A minibinder against an SMP-30/gluconolactonase/LRE family protein

The starting design was a 63-residue minibinder whose strands and one loop lay against strands and loops of its target, an SMP-30/gluconolactonase/LRE family protein from Pseudomonadota. All structures were computer-generated, and effects on binding were predicted from them rather than measured.

Target sequence: PAIRKDAFITGLMHEGPNREAGALYRYDSELNAQTIQRNIALPNGLAWSEDGHTLFFVDSIARSIFRAAYTPNGELEAVMRFAETPAGLGRPDGIALDRAGGLWVCMFNGGCLLRYDRNGSLGECVAMPVPRPTSCCFGEEGLETLFITTARFAMTPSELAEYPDSGDLFAIRPAIAGVPRHLFKECKMGR

Starting binder sequence: GISVKVEKSPSNIDITIKADTNDKKKADKVGKETAKEVRKKYPDTKIYVVIILKDGPYLLDVD

Predicted starting complex, target first:
């Protein structure tokens, strides 16, 4: 019944005096919202396992990546911290999952991407020529290319002079291909 | 020079070594020595060593 994805999940940071107001919301095909995870200081990257039963999500302020079971009813269960990113490498932003269960993490103001293995152990760091990678996504035939967006917003003139390629799209070819993505905005067969 | 910062977090101890050169051999040596000292104090906690040279960051394997 819910195999064809008719909902999406997004994180919203709530402004104002409530510091822990951020949350993840699930929207169904009629745009009805359901809160599925509370108390996320800065919700960011999201990634689904290929079978759709596991959701990874980022809290950028907590420098943490969480993993949860996604039930047939659209709820999260067994939420656990999958990984905590190193303090010296900025904050985690976008993420992407590969076929070995590894997770690539864009490190905003860290100037790198990190790869965690399926057990949450950090094993790889790929330096970027710019400090602010923001999002990444596998693409091209075979999902063998990891595309990486980067930001220049709020960079000082000195930073832009040092990192003139800030804002460019980058690509790398990891040894392990990515998993297909299932996003609300993607075309579905039969629409 | 080389700066060394050791930070404790809920899940790990992060050692950040930052240098304004690309002297990997010296930075790796400092990283390994620092991890040894930290392990004496925290023998059961995961340690990550991040080295940031002029050319960018990398991880040092200390396990």
């Amino acid at each position: 019944p819910a195999i064809r994805k008719d909902a999406f999940i997004t994180g919203l940071m709530h402004e104002g005096p409530n510091r822990e107001a951020g949350a993840l919301y699930r929207y169904d095909s009629e745009l009805n919202a359901q809160t599925i995870q509370r108390n996320i200081a800065l919700p960011n990257g999201l990634a689904w396992s290929e079978d759709g039963h596991t959701l990874f999500f980022v809290d950028s302020i907590a420098r943490s990546i969480f993993r949860a079971a996604y039930t047939p009813n659209g709820e999260l269960e067994a939420v656990m911290r999958f990984a905590e990113t190193p303090a010296g490498l900025g904050r985690p932003d976008g993420i992407a999952l590969d076929r070995a269960g590894g997770l690539w993490v864009c490190m905003f103001n860290g100037g790198c991407l990190l790869r965690y293995d399926r057990n949450g152990s950090l094993g790889e760091c790929v330096a970027m020529p710019v400090p602010r990678p923001t999002s990444c996504c596998f693409g091209e035939e075979g999902l063998e290319t990891l595309f990486i967006t980067t930001a220049r917003f709020a960079m000082t003139p000195s930073e832009l002079a040092e990192y003139p390629d800030s804002g460019d799209l980058f690509a790398i070819r990891p040894a392990i291909a990515g998993v297909p993505r299932h996003l609300f905005k993607e075309c579905k067969m039969g629409r | 020079g080389i700066s060394v910062k050791v930070e404790k977090s809920p899940s790990n101890i992060d050692i950040t070594i930052k240098a304004d050169t690309n002297d990997k051999k010296k930075a790796d040596k400092v990283g390994k020595e620092t991890a040894k000292e930290v392990r004496k104090k925290y023998p059961d906690t995961k340690i990550y060593v991040v080295i940031i040279l002029k050319d960018g960051p990398y991880l040092l394997d200390v396990d």

The binder's loop residues S9 and S11 hydrogen-bonded to target E84. From its strands, E7, D14 and V50 met the target loop spanning P86 to L89, while Y48 and L59 rested on target L122. Binder P57 nestled among target L89, C112, C125 and A127. Below, residues belong to the binder unless marked as the target's. Each design was made from, and compared with, the best so far, called the reference.

S9P/Y48F/I52K made predicted binding much weaker, and no reliable pose emerged. Proline cannot reproduce the serine's hydrogen bond to target E84, phenylalanine lacks the hydroxyl that probably bonded to the backbone of target L122, and lysine brings charge near target L89. Any of these could have contributed.

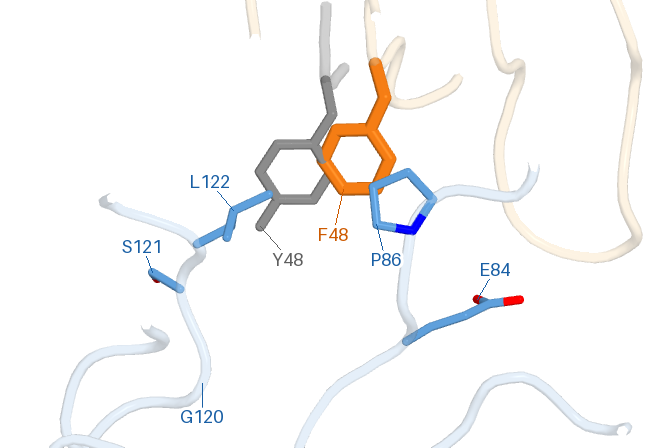
Y48F near target S121 and L122, with the old side chain gray, the new one orange and target residues blue. These views use one predicted model apiece and draw its polar contacts as dashes; the text counts only contacts that most of the models share.

D55N left predicted binding about the same. This loop position made no lasting contact with the target as either acid or amide, so its charge appeared unimportant.

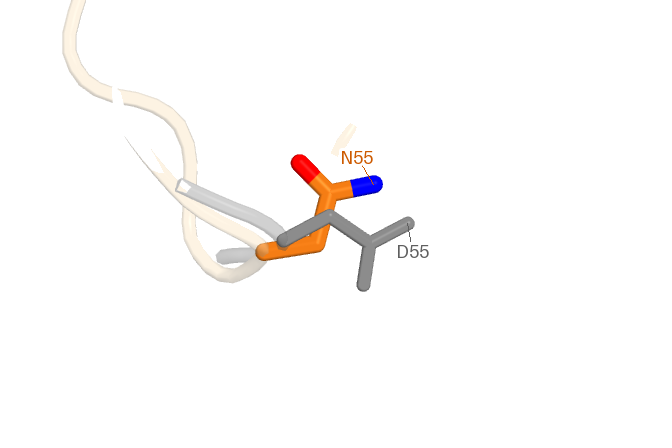
D55N, with no target residue close enough to draw.

With S11D/N12F/P57S, predicted binding was far weaker. The binder could not be placed with confidence. Aspartate put a negative charge where S11 had hydrogen-bonded to target E84, phenylalanine added bulk next door, and polar serine replaced a proline in a largely nonpolar patch. Repulsion and lost packing were both plausible causes.

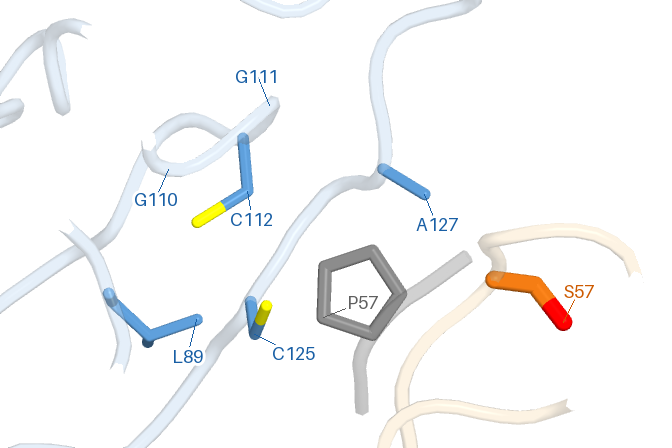
P57S overlaid on the reference pose, near target L89, C112, C125 and A127.

P57L alone gave much weaker predicted binding, with no dependable pose. Since leucine is also nonpolar, the patch around target C112 and C125 seemed to need more than hydrophobicity, perhaps proline's compact ring or its restraint on the binder's fourth strand.

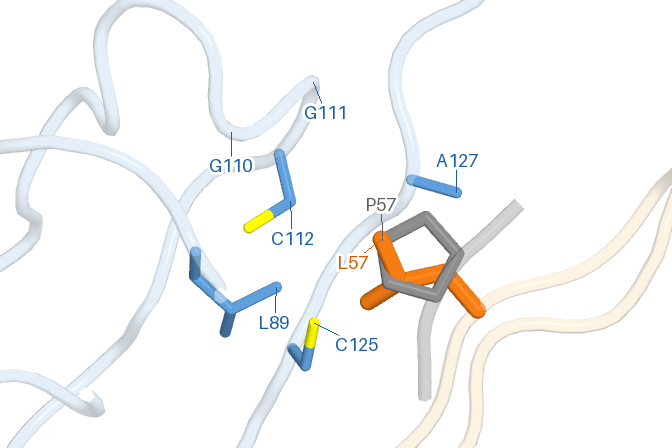
P57L beside target L89, C112, C125 and A127.

Predicted binding was also far weaker for E7W/I52L/P57L. E7 had leaned on target A87, and I52 had grazed target G88 and L89, but the new pose was too uncertain to interpret. P57L had been damaging by itself, and its companions did not rescue it.

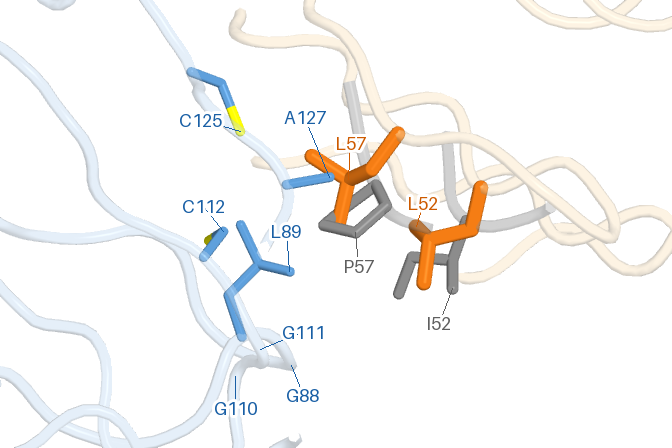
P57L and I52L with target G88, L89, C112 and C125.

N12Q/V30A/I52R strengthened predicted binding and became the reference. Where N12 had only brushed target E84, the longer glutamine lay against it and hydrogen-bonded to its backbone, although S11 lost its packing there. In the third strand, R52 reached the backbone of target G88 with a hydrogen bond that isoleucine's side chain cannot make. Helix position 30 stayed out of contact. The new bonds were the likeliest explanation, though neither was tested alone.

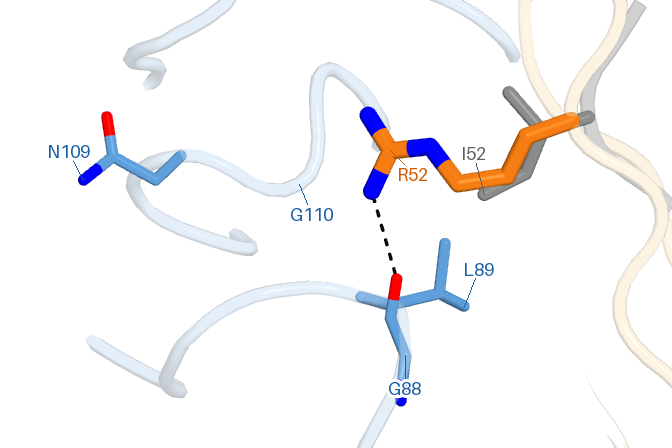
I52R near target G88, L89, N109 and G110.

S9G made predicted binding stronger again and was carried forward. In the reference, S9 had hydrogen-bonded to target R63, whereas glycine merely skimmed target E84. Elsewhere, P10 gained packing against target R81 and R52 against target L89, while D14 came near the like charge of target E84. Glycine's backbone freedom may have let the loop settle enough to outweigh the costs.

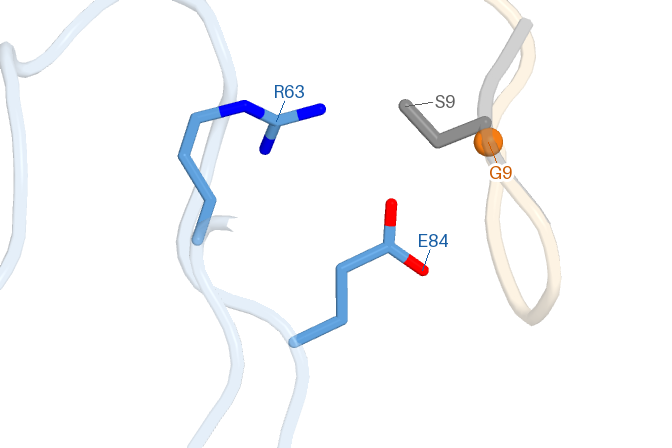
S9G with target R63 and E84.

After P10D/P57V/L59A, predicted binding was much weaker. D10 formed a salt bridge with target R81 and a backbone hydrogen bond to target E84, but also sat near that glutamate's charge. V57 touched target V126 while losing target L89 and C112, and the small A59 retained only target L122. R52 also let go of target G88 and L89. Thinner packing along the fourth strand may have outweighed the new salt bridge.

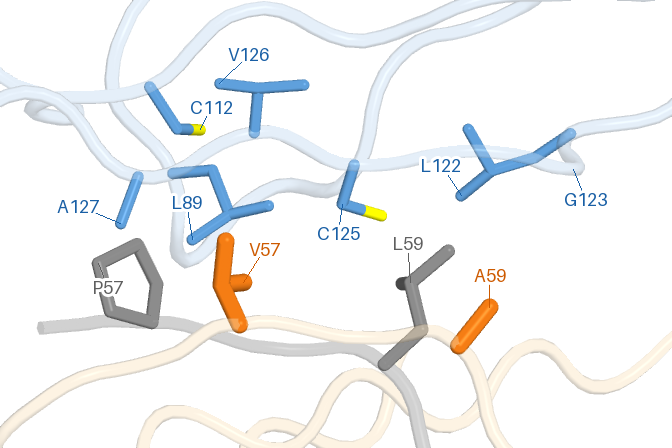
P57V and L59A facing target L89, C112, L122, C125 and A127.

P10N/Q12T/K46R weakened predicted binding. N10 kept proline's packing partners and added a backbone hydrogen bond to target E84, but the short T12 lost glutamine's grip on that residue. Position 46 remained at the fringe. R52 also slipped from target L89, and L59 from target E124, suggesting a loosening beyond the altered loops.

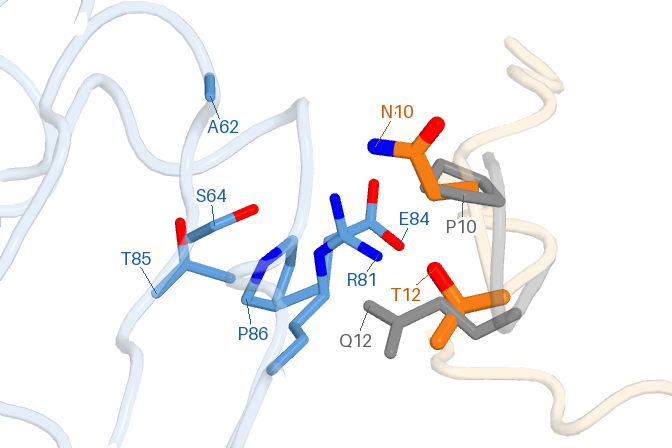
P10N and Q12T near target R81, E84 and P86.

For D44K, predicted binding was essentially unchanged. Neither side chain engaged the target steadily, which probably explained why this loop tolerated a charge reversal.

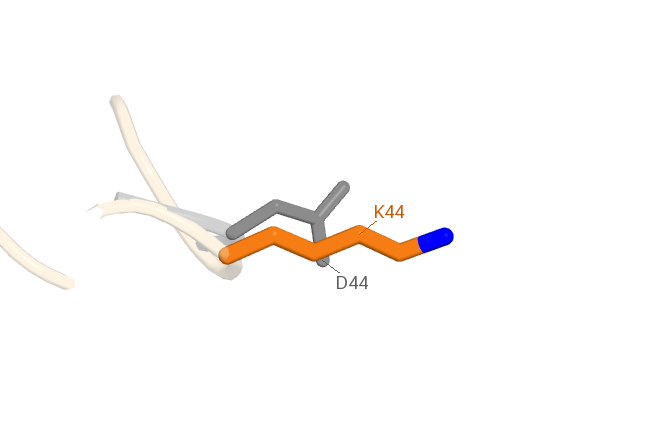
D44K, with no target residue near enough to show.

Q12R/K54E/L59F led to far weaker predicted binding. R12 made a salt bridge with target E84 and bonded to the target backbone at E84 and T85, but approached the positive target R63. F59 reached target P86 and L89, position 54 stayed peripheral, and R52 gained a bond to the backbone of target N109. Meanwhile, P10 left target R81 and S11 lost its backbone bond to target E84. Repulsion or displacement by the larger side chains may have cost more than the added contacts supplied.

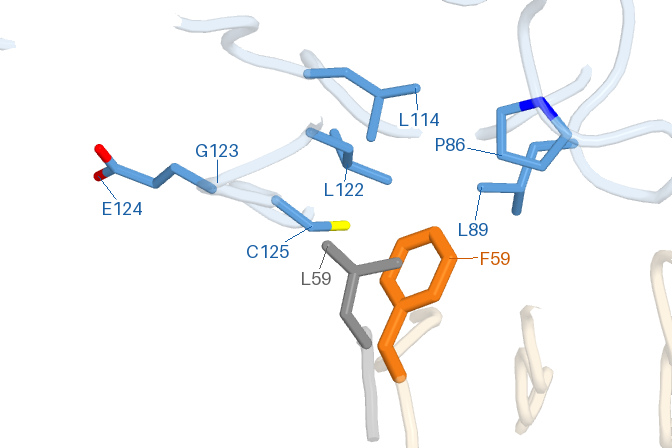
L59F among target P86, L89, L122 and C125.

Predicted binding weakened greatly with S11V/D14Q/Y48K, and no trustworthy pose was found. Valine removed a hydroxyl facing target E84, glutamine removed the charge behind D14's salt bridge with target R63, and lysine replaced the ring lying on target L122. Their separate costs could not be distinguished.

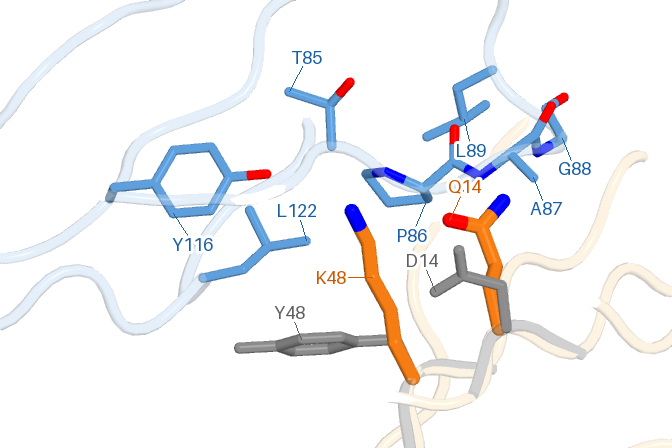
D14Q and Y48K overlaid on the reference pose, near target P86, A87 and L122.

D14L/V50W/R52Q likewise left predicted binding much weaker. The old residues had all held the target loop from P86 to L89. The binder now adopted a different pose, with L14 on target T149, W50 against target residues including C137 and F147, and Q52 at target L42 and P43. Lost polar anchors and tryptophan's bulk may have disfavored the original site.

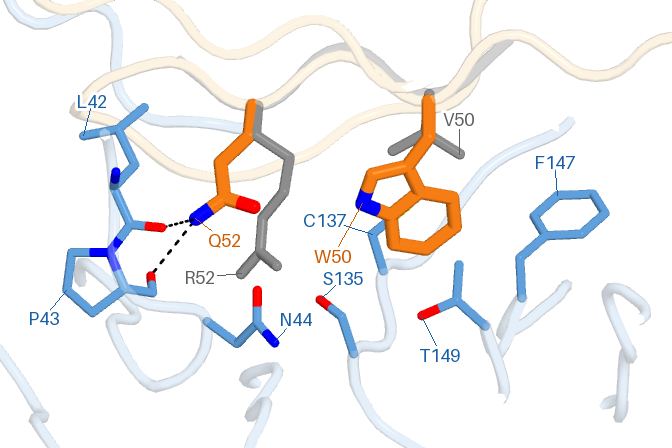
V50W and R52Q, with the old and new binders superimposed, near target L42, P43, C137 and F147.

Q12M/T16I/P57L produced far weaker predicted binding. Methionine lay against target E84 and P86 without glutamine's hydrogen bond, and I16, in the second strand, added contact with target L89. L57 lost that same leucine, V50 lost target P86, and R52 lost its bond to target G88. The result agreed with that of P57L alone, although the other substitutions may have contributed.

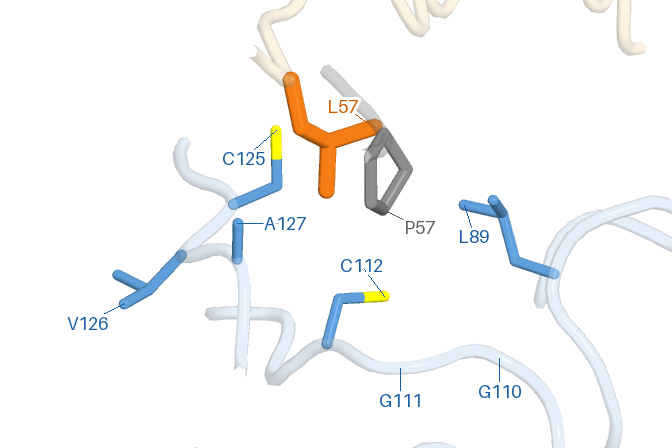
P57L with target L89, C112, C125 and A127.

With E7M/S11K/Q12H, predicted binding was much weaker and the binder's placement uncertain. E7 had rested on target A87, while S11 and Q12 had hydrogen-bonded to target E84. Lysine might seem a natural partner for that glutamate, but opposite charge apparently could not make up for what these substitutions disturbed.

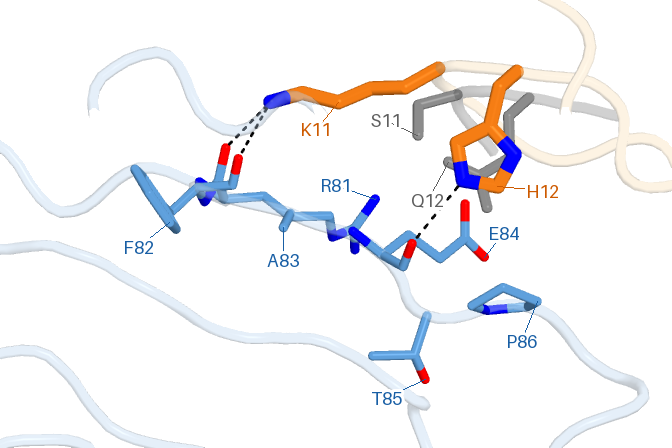
S11K and Q12H beside target R81, E84 and P86.

K46R by itself made no appreciable difference to predicted binding. Both positive side chains only grazed the target around S121. This suggested that the earlier loss with P10N/Q12T/K46R arose at position 10, position 12 or both.

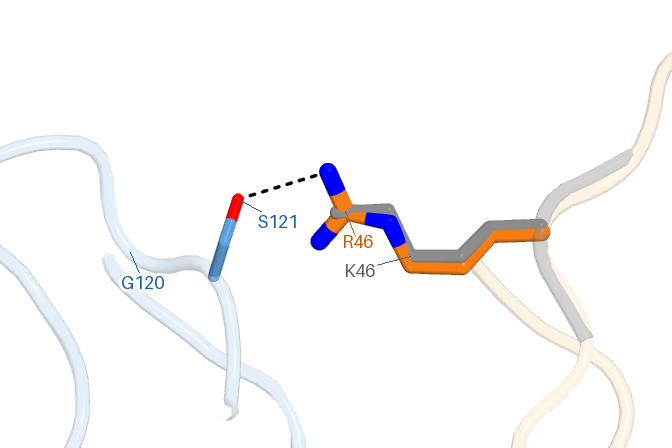
K46R near target G120 and S121.

D28N/I51V/D61K gave stronger predicted binding and became the reference. These positions lay in the helix, the third strand and a loop, respectively, and none held the target before or after. The binder's net charge became more positive, but the contacts did not explain the gain.

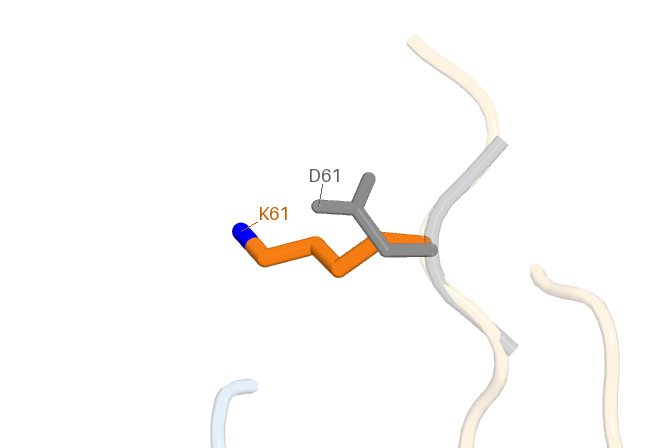
D61K, with no target residue within drawing range.

The best design overall carried S9G/N12Q/D28N/V30A/I51V/I52R/D61K. Its predicted binding was far stronger than the starting design's, and its interface was modelled with confidence.

Final binder sequence: GISVKVEKGPSQIDITIKADTNDKKKANKAGKETAKEVRKKYPDTKIYVVVRLKDGPYLLKVD

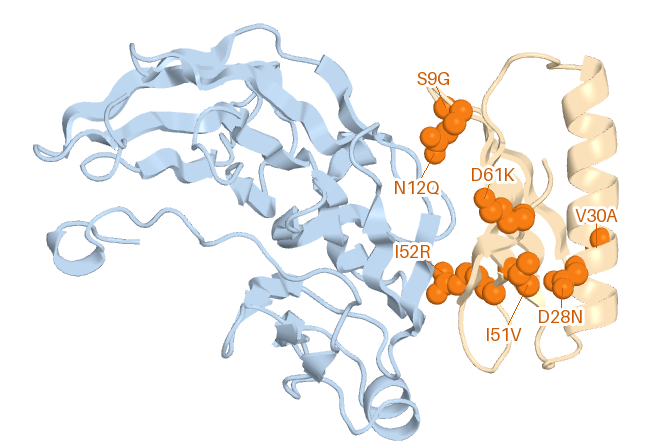
The whole final complex, with the target pale blue, the binder pale orange and side chains that differ from the start as orange spheres.

Against this target, the predictions favored a polar loop beside closely fitted strands. In the loop, they preferred flexible G9, P10 against target R81, and neutral hydrogen-bonding S11 and Q12 at target E84. Along the strands, they favored acidic D14 near target R63, modestly sized nonpolar V50 on target P86 and L89, and a long hydrogen-bond donor, R52, reaching the target backbone at G88 and G110. Aromatic Y48 and aliphatic L59 covered target L122, while compact P57 fitted among target L89, C112, C125 and A127.

The predictions disfavored replacing P57, placing charges at 11 or 12, and shrinking or enlarging L59. Only the preferences for glycine over serine at 9 and proline over leucine at 57 were isolated by single substitutions; the rest were inferred from contacts and combined changes.